# A nanobody interface with Vibrio SpaK

The starting design was a 112-residue nanobody (VHH) modelled against the surface presentation of antigens protein SpaK from Vibrio.

Target sequence: MYRDPLSFSQNTTQDLAQSVRHALMQLGCSEELLLGFDSYSTIKMEFDDCEDVHISLENDRLWLWSRFNTKVSDLNHFSLSILKLLSKPMLNVETSQPVIGECEDGFEIKALVNPNCVDNVSEFSSVVEDFHSVIKSVLNEAA

Starting nanobody: EVQLVESGGGLVQAGGSLRLSCVASGITLSLGVLAWYRQPPGNERDWVATIYREIKFLADSVKGRFTVSRDNAKNTLYLQMNSLEPEDTATYYCWDKPRDIWGQGTLVTVSS

Every structure and every effect on binding described here was computed, not measured. Numbering is sequential along each chain and follows no antibody scheme.

The nanobody sat on SpaK mainly through CDR2. Binder K56 paired its backbone with that of target E46, on a strand, while binder I55 and F57 lay against a largely hydrophobic surface, and binder R53 formed a salt bridge with target E129. From the framework, W47 rested on target S30, E32 and L33, and K63 touched target K44.

Each variant was made from the best design so far, called the reference, and compared with it. All mutations were in the binder.

## CDR2 along the target strand

For the F57D/L58D variant, the predicted binding affinity declined. Binder F57 had nestled among target L27, G28, C29, L33, I43 and M45, and binder L58 had leaned on target E46. The variant could not be placed with confidence. One carboxylate would have faced a nonpolar patch and the other a glutamate, so either could have been costly.

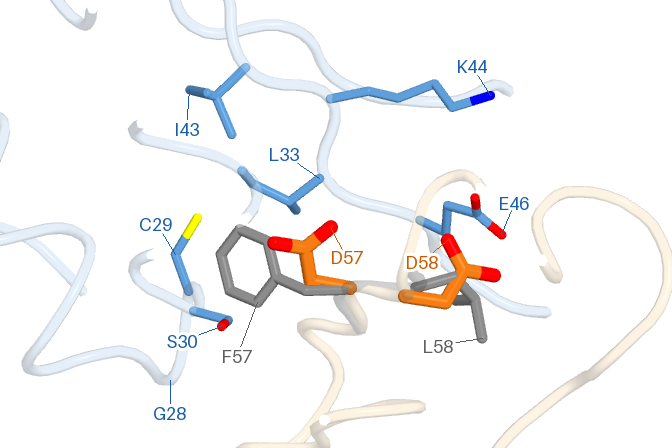
F57D and L58D overlaid on the reference pose near target L33, I43 and E46, with old side chains gray, new ones orange and target residues blue. Each close-up shows one of several predicted models, with close polar atoms joined by dashes; only those that persist from model to model count as bonds in the text.

The E54D/I55P variant, set against the reference, was predicted to be a far weaker binder. Binder E54 had touched target F47 and hydrogen-bonded to target H132, while binder I55 had covered target M45, F47 and V128. No reliable pose emerged. Proline may have distorted the backbone beside the strand pairing, although the shorter acid at position 54 could also have contributed.

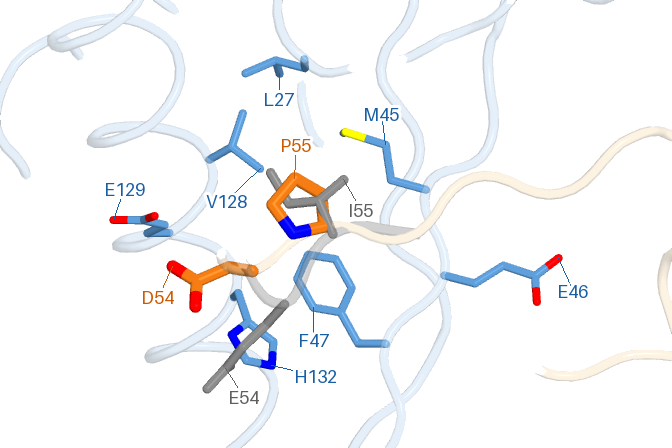
E54D and I55P overlaid on the reference pose near target M45, F47, V128 and H132.

With I55M and F57V made, recognition of the target was expected to deteriorate sharply. Both original side chains had met target M45, and the new contacts could not be assigned. Since both replacements were nonpolar, size and shape probably mattered here as well as hydrophobicity.

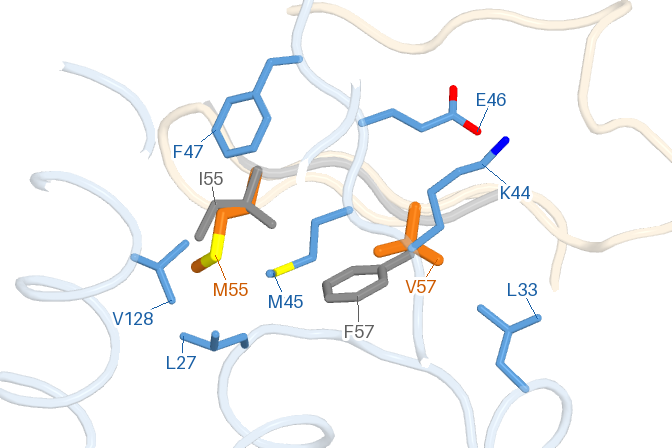
I55M and F57V overlaid on the reference pose near target L27, L33, M45 and F47.

## CDR1, CDR2 and the target's acidic stretch

In the presence of V33S and K56H, modelled binding appeared greatly diminished. Binder V33, in CDR1, had touched target G28, and binder K56 had formed a salt bridge with target D48. The variant's position was uncertain. A mostly neutral histidine would replace that charge poorly, but its effect could not be separated from the serine's.

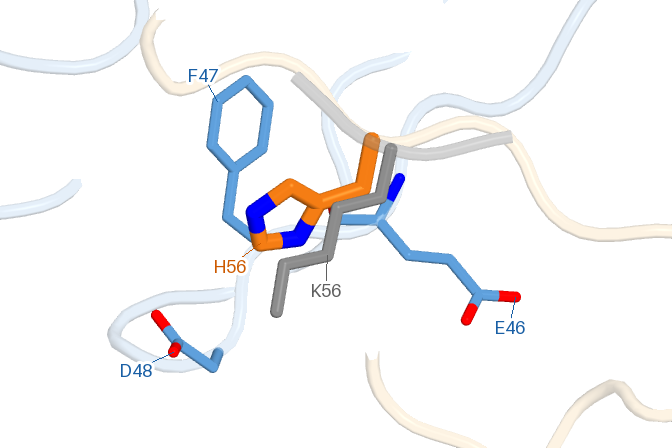
K56H beside target E46, F47 and D48.

Carrying E54N and K56Y, the binder was severely impaired in predicted binding. Two charged residues were replaced, one hydrogen-bonded to target H132 and the other paired with target D48. There was no dependable pose to show what the new side chains did.

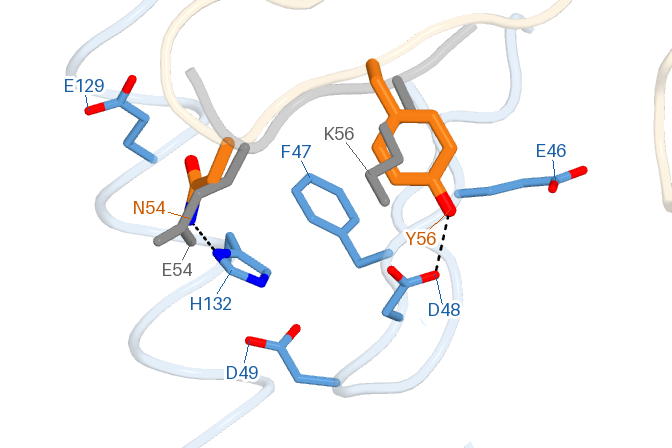
E54N and K56Y near target E46, F47, D48, D49 and H132.

Against the reference, E54V was predicted to leave the nanobody a better binder. The glutamate had hydrogen-bonded to target H132 but also lay close to the negative charge of target D49. Valine kept the contact with target F47 and added one with target E129, against which binder R53 now also packed. Relief of charge repulsion plausibly outweighed the lost hydrogen bond. E54V was carried forward.

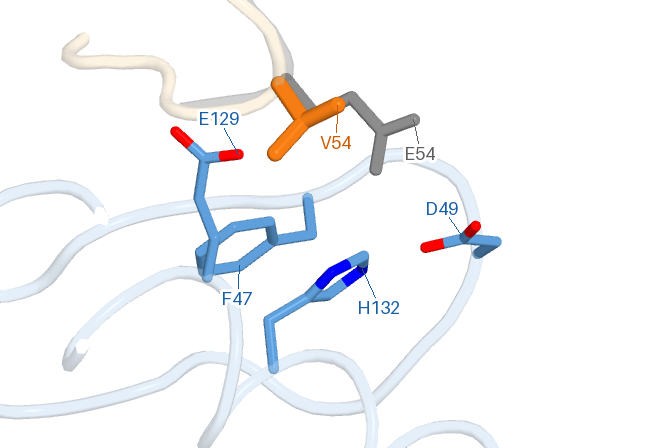
E54V among target F47, D49, E129 and H132.

For the L29I/K56T variant, the computed affinity fell steeply. Binder L29 had made no consistent contact, whereas binder K56 had engaged target E46 and D48. This made position 56 the likelier cause, though the mutations were not tested apart and the variant had no trustworthy pose.

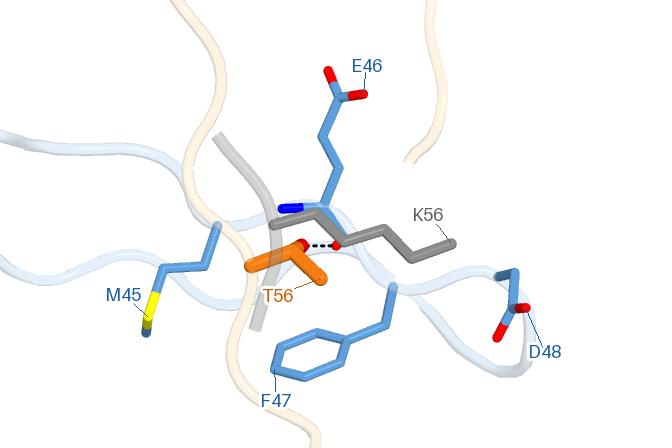
K56T beside target M45, E46, F47 and D48.

The K56Y variant, set against the same reference, was a much weaker binder in the prediction. This single mutation removed the charge that had paired with target D48, and the nanobody could no longer be placed confidently. In this background, the pose may have depended on that salt bridge.

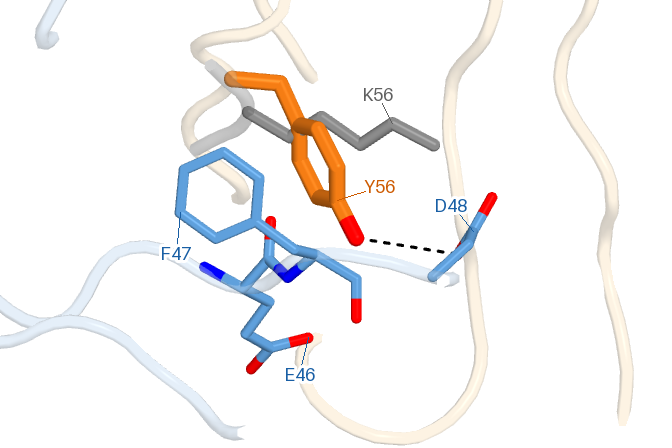
K56Y facing target E46, F47 and D48.

## The flanks of CDR2

Once Y52N and L58T were made, recognition of the target was predicted to improve. Binder Y52 had simply rested on target L27, while asparagine kept that contact and hydrogen-bonded to its backbone. At position 58, threonine replaced leucine's packing against target E46 with a hydrogen bond. Binder V54 also gained contact with target H132 and binder I55 with target L27, while binder R53 lost its packing on target E129. Either new hydrogen bond could have helped, and both mutations entered the reference.

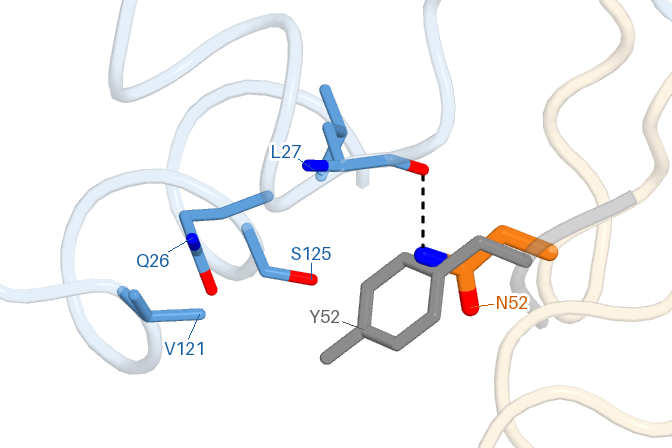
Y52N near target Q26, L27, V121 and S125.

In the presence of T58S and P98G, predicted binding appeared essentially unaffected. Serine preserved the hydrogen bond to target E46, suggesting that either hydroxyl side chain could serve. Position 98, in CDR3, had no lasting target contact before or after. Binder R53 regained its packing on target E129, and binder K63 lost touch with target K44. Neither mutation was kept.

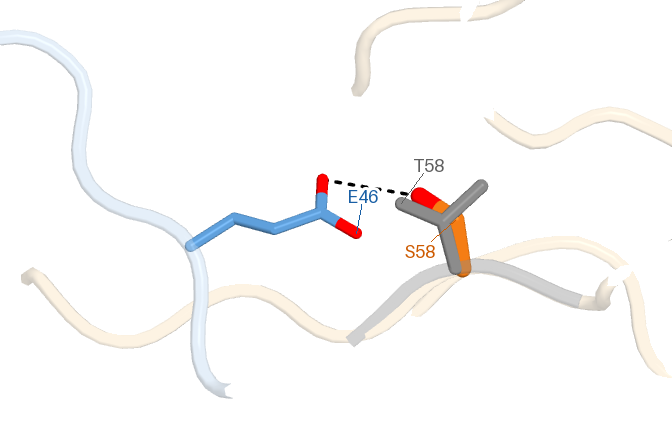
T58S beside target E46.

Carrying F57D and A59S, the binder was heavily impaired in modelled binding. Binder A59 had only grazed target E32, whereas the ring of binder F57 had spanned the hydrophobic patch. No convincing pose was found, and exchanging the ring for a charge again seemed the likelier problem.

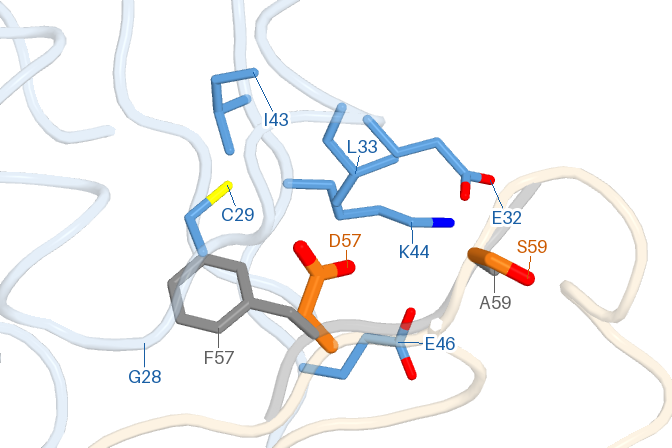
F57D and A59S overlaid on the reference pose near target C29, E32, L33 and I43.

Against the reference, N52K was predicted to make a poorer binder. Lysine still touched target L27 but lacked the hydrogen bond to its backbone. This supported the idea that the short amide was useful for that bond.

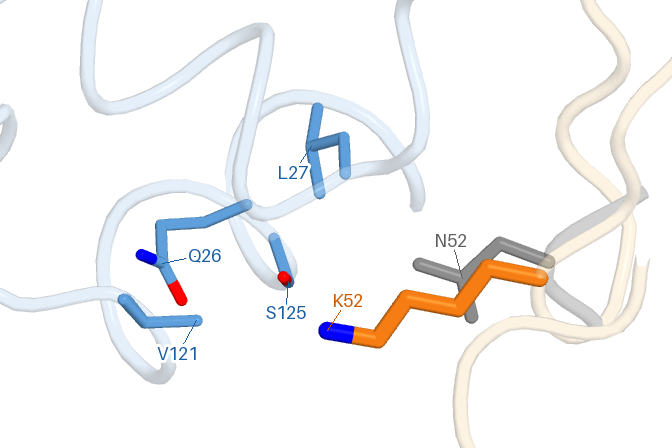
N52K near target Q26, L27, V121 and S125.

## CDR2 and the target loops

For the V54K variant, the predicted affinity held roughly steady. Lysine stayed against target F47 and formed a salt bridge with target D49, but it lost contact with target H132 and approached the like charge of target K136. Binder K63 also lost its contact with target K44. Gains and losses may have cancelled, and V54 was retained.

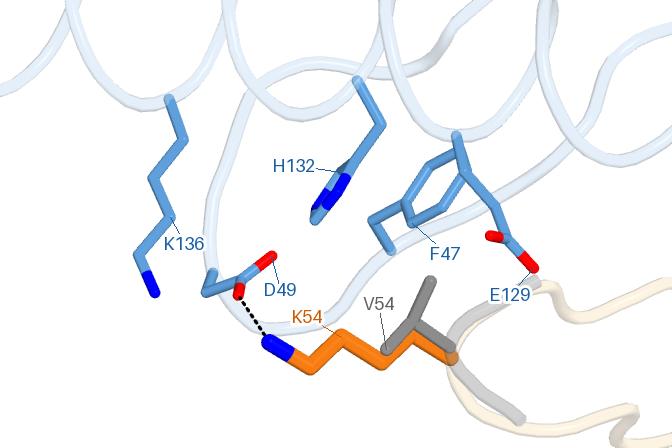
V54K among target F47, D49, H132 and K136.

The K56M/F57V variant was computed to be a far weaker binder than the reference. Methionine could not form the salt bridge with target D48, and valine offered the hydrophobic patch much less surface than phenylalanine. With the pose unresolved, either loss remained a plausible cause.

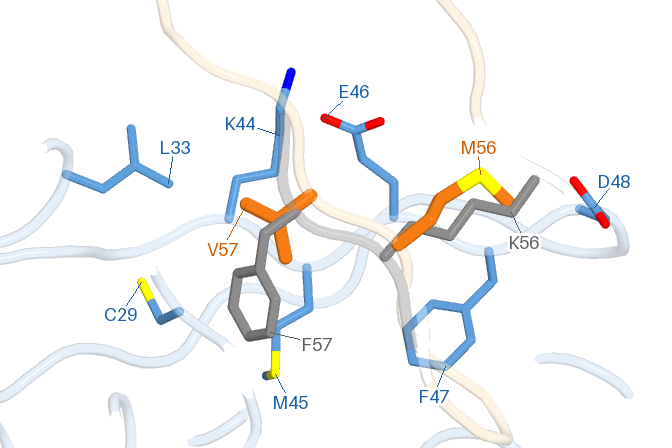
K56M and F57V overlaid on the reference pose near target L33, M45, E46 and D48.

With T50N and K56Y made, recognition of the target was expected to improve. Binder N50 kept threonine's hydrogen bond to the backbone of target G28, though not its packing. Binder Y56 retained the backbone pairing and lay across target E46, F47 and D48 in place of the salt bridge. Target E46 gained a backbone hydrogen bond from binder T58 and a salt bridge from binder K63. Binder V33, V54 and I55 lost contacts with target G28, H132 and V128, respectively.

Both mutations were carried forward. K56Y alone had fared very badly, but the binder now also differed at positions 50, 52 and 58. Those changes may have let CDR2 settle in a way that suited tyrosine, although the contacts did not reveal which mattered.

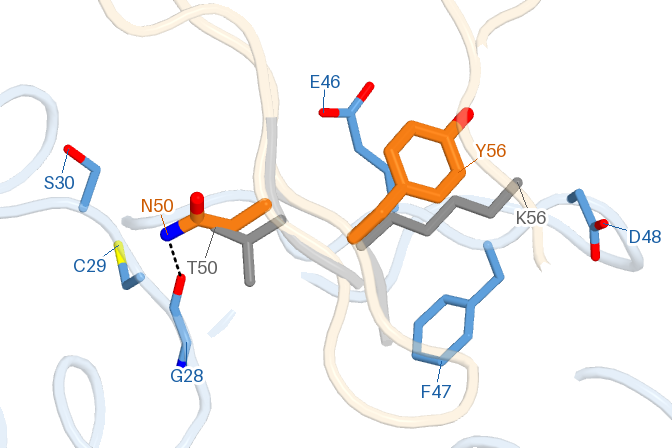
T50N and K56Y near target G28, E46, F47 and D48.

In the presence of Y56N, computed binding appeared drastically diminished. The tyrosine had covered target E46, F47 and D48, and the variant gave no reliable pose. Asparagine probably supplied neither the ring's broad surface nor lysine's charge, and Y56 stayed.

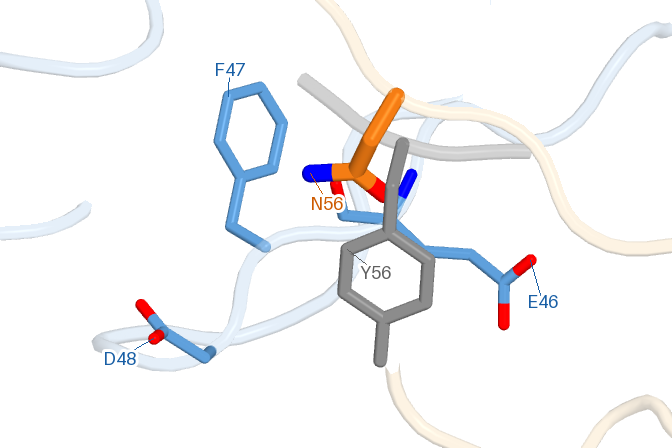
Y56N overlaid on the reference pose beside target E46, F47 and D48.

## The whole interface

The best design carried T50N, Y52N, E54V, K56Y and L58T. It had a confidently modelled interface and was predicted to bind far better than the start.

Final nanobody: EVQLVESGGGLVQAGGSLRLSCVASGITLSLGVLAWYRQPPGNERDWVANINRVIYFTADSVKGRFTVSRDNAKNTLYLQMNSLEPEDTATYYCWDKPRDIWGQGTLVTVSS

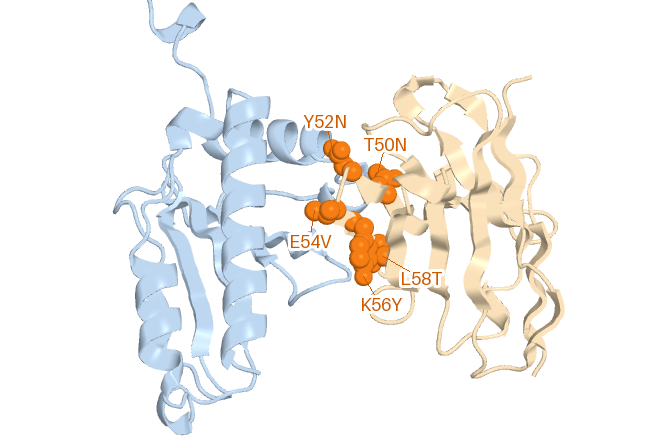
The final complex, with the target pale blue, the binder pale orange and side chains that differ from the start as orange spheres.

The predictions favored a CDR2 paired with the target backbone at E46, with binder I55 and F57 covering the hydrophobic surface around target M45. Around this core they favored short hydrogen-bonding side chains: asparagine at binder positions 50 and 52 for the backbone of target G28 and L27, and threonine or serine at 58 for target E46. Binder position 54 did better with valine than glutamate and also tolerated lysine. Binder W47, R53 and K63 supplied further contacts but were never varied.

The predictions disfavored lysine at binder position 52 and every variant that replaced I55 or F57 or put a new aspartate into CDR2, although the latter changes always came in pairs. Position 56 accepted lysine for its charge or tyrosine for its surface, by inference from the contacts, but tyrosine was favored only alongside the other CDR2 mutations of the final design.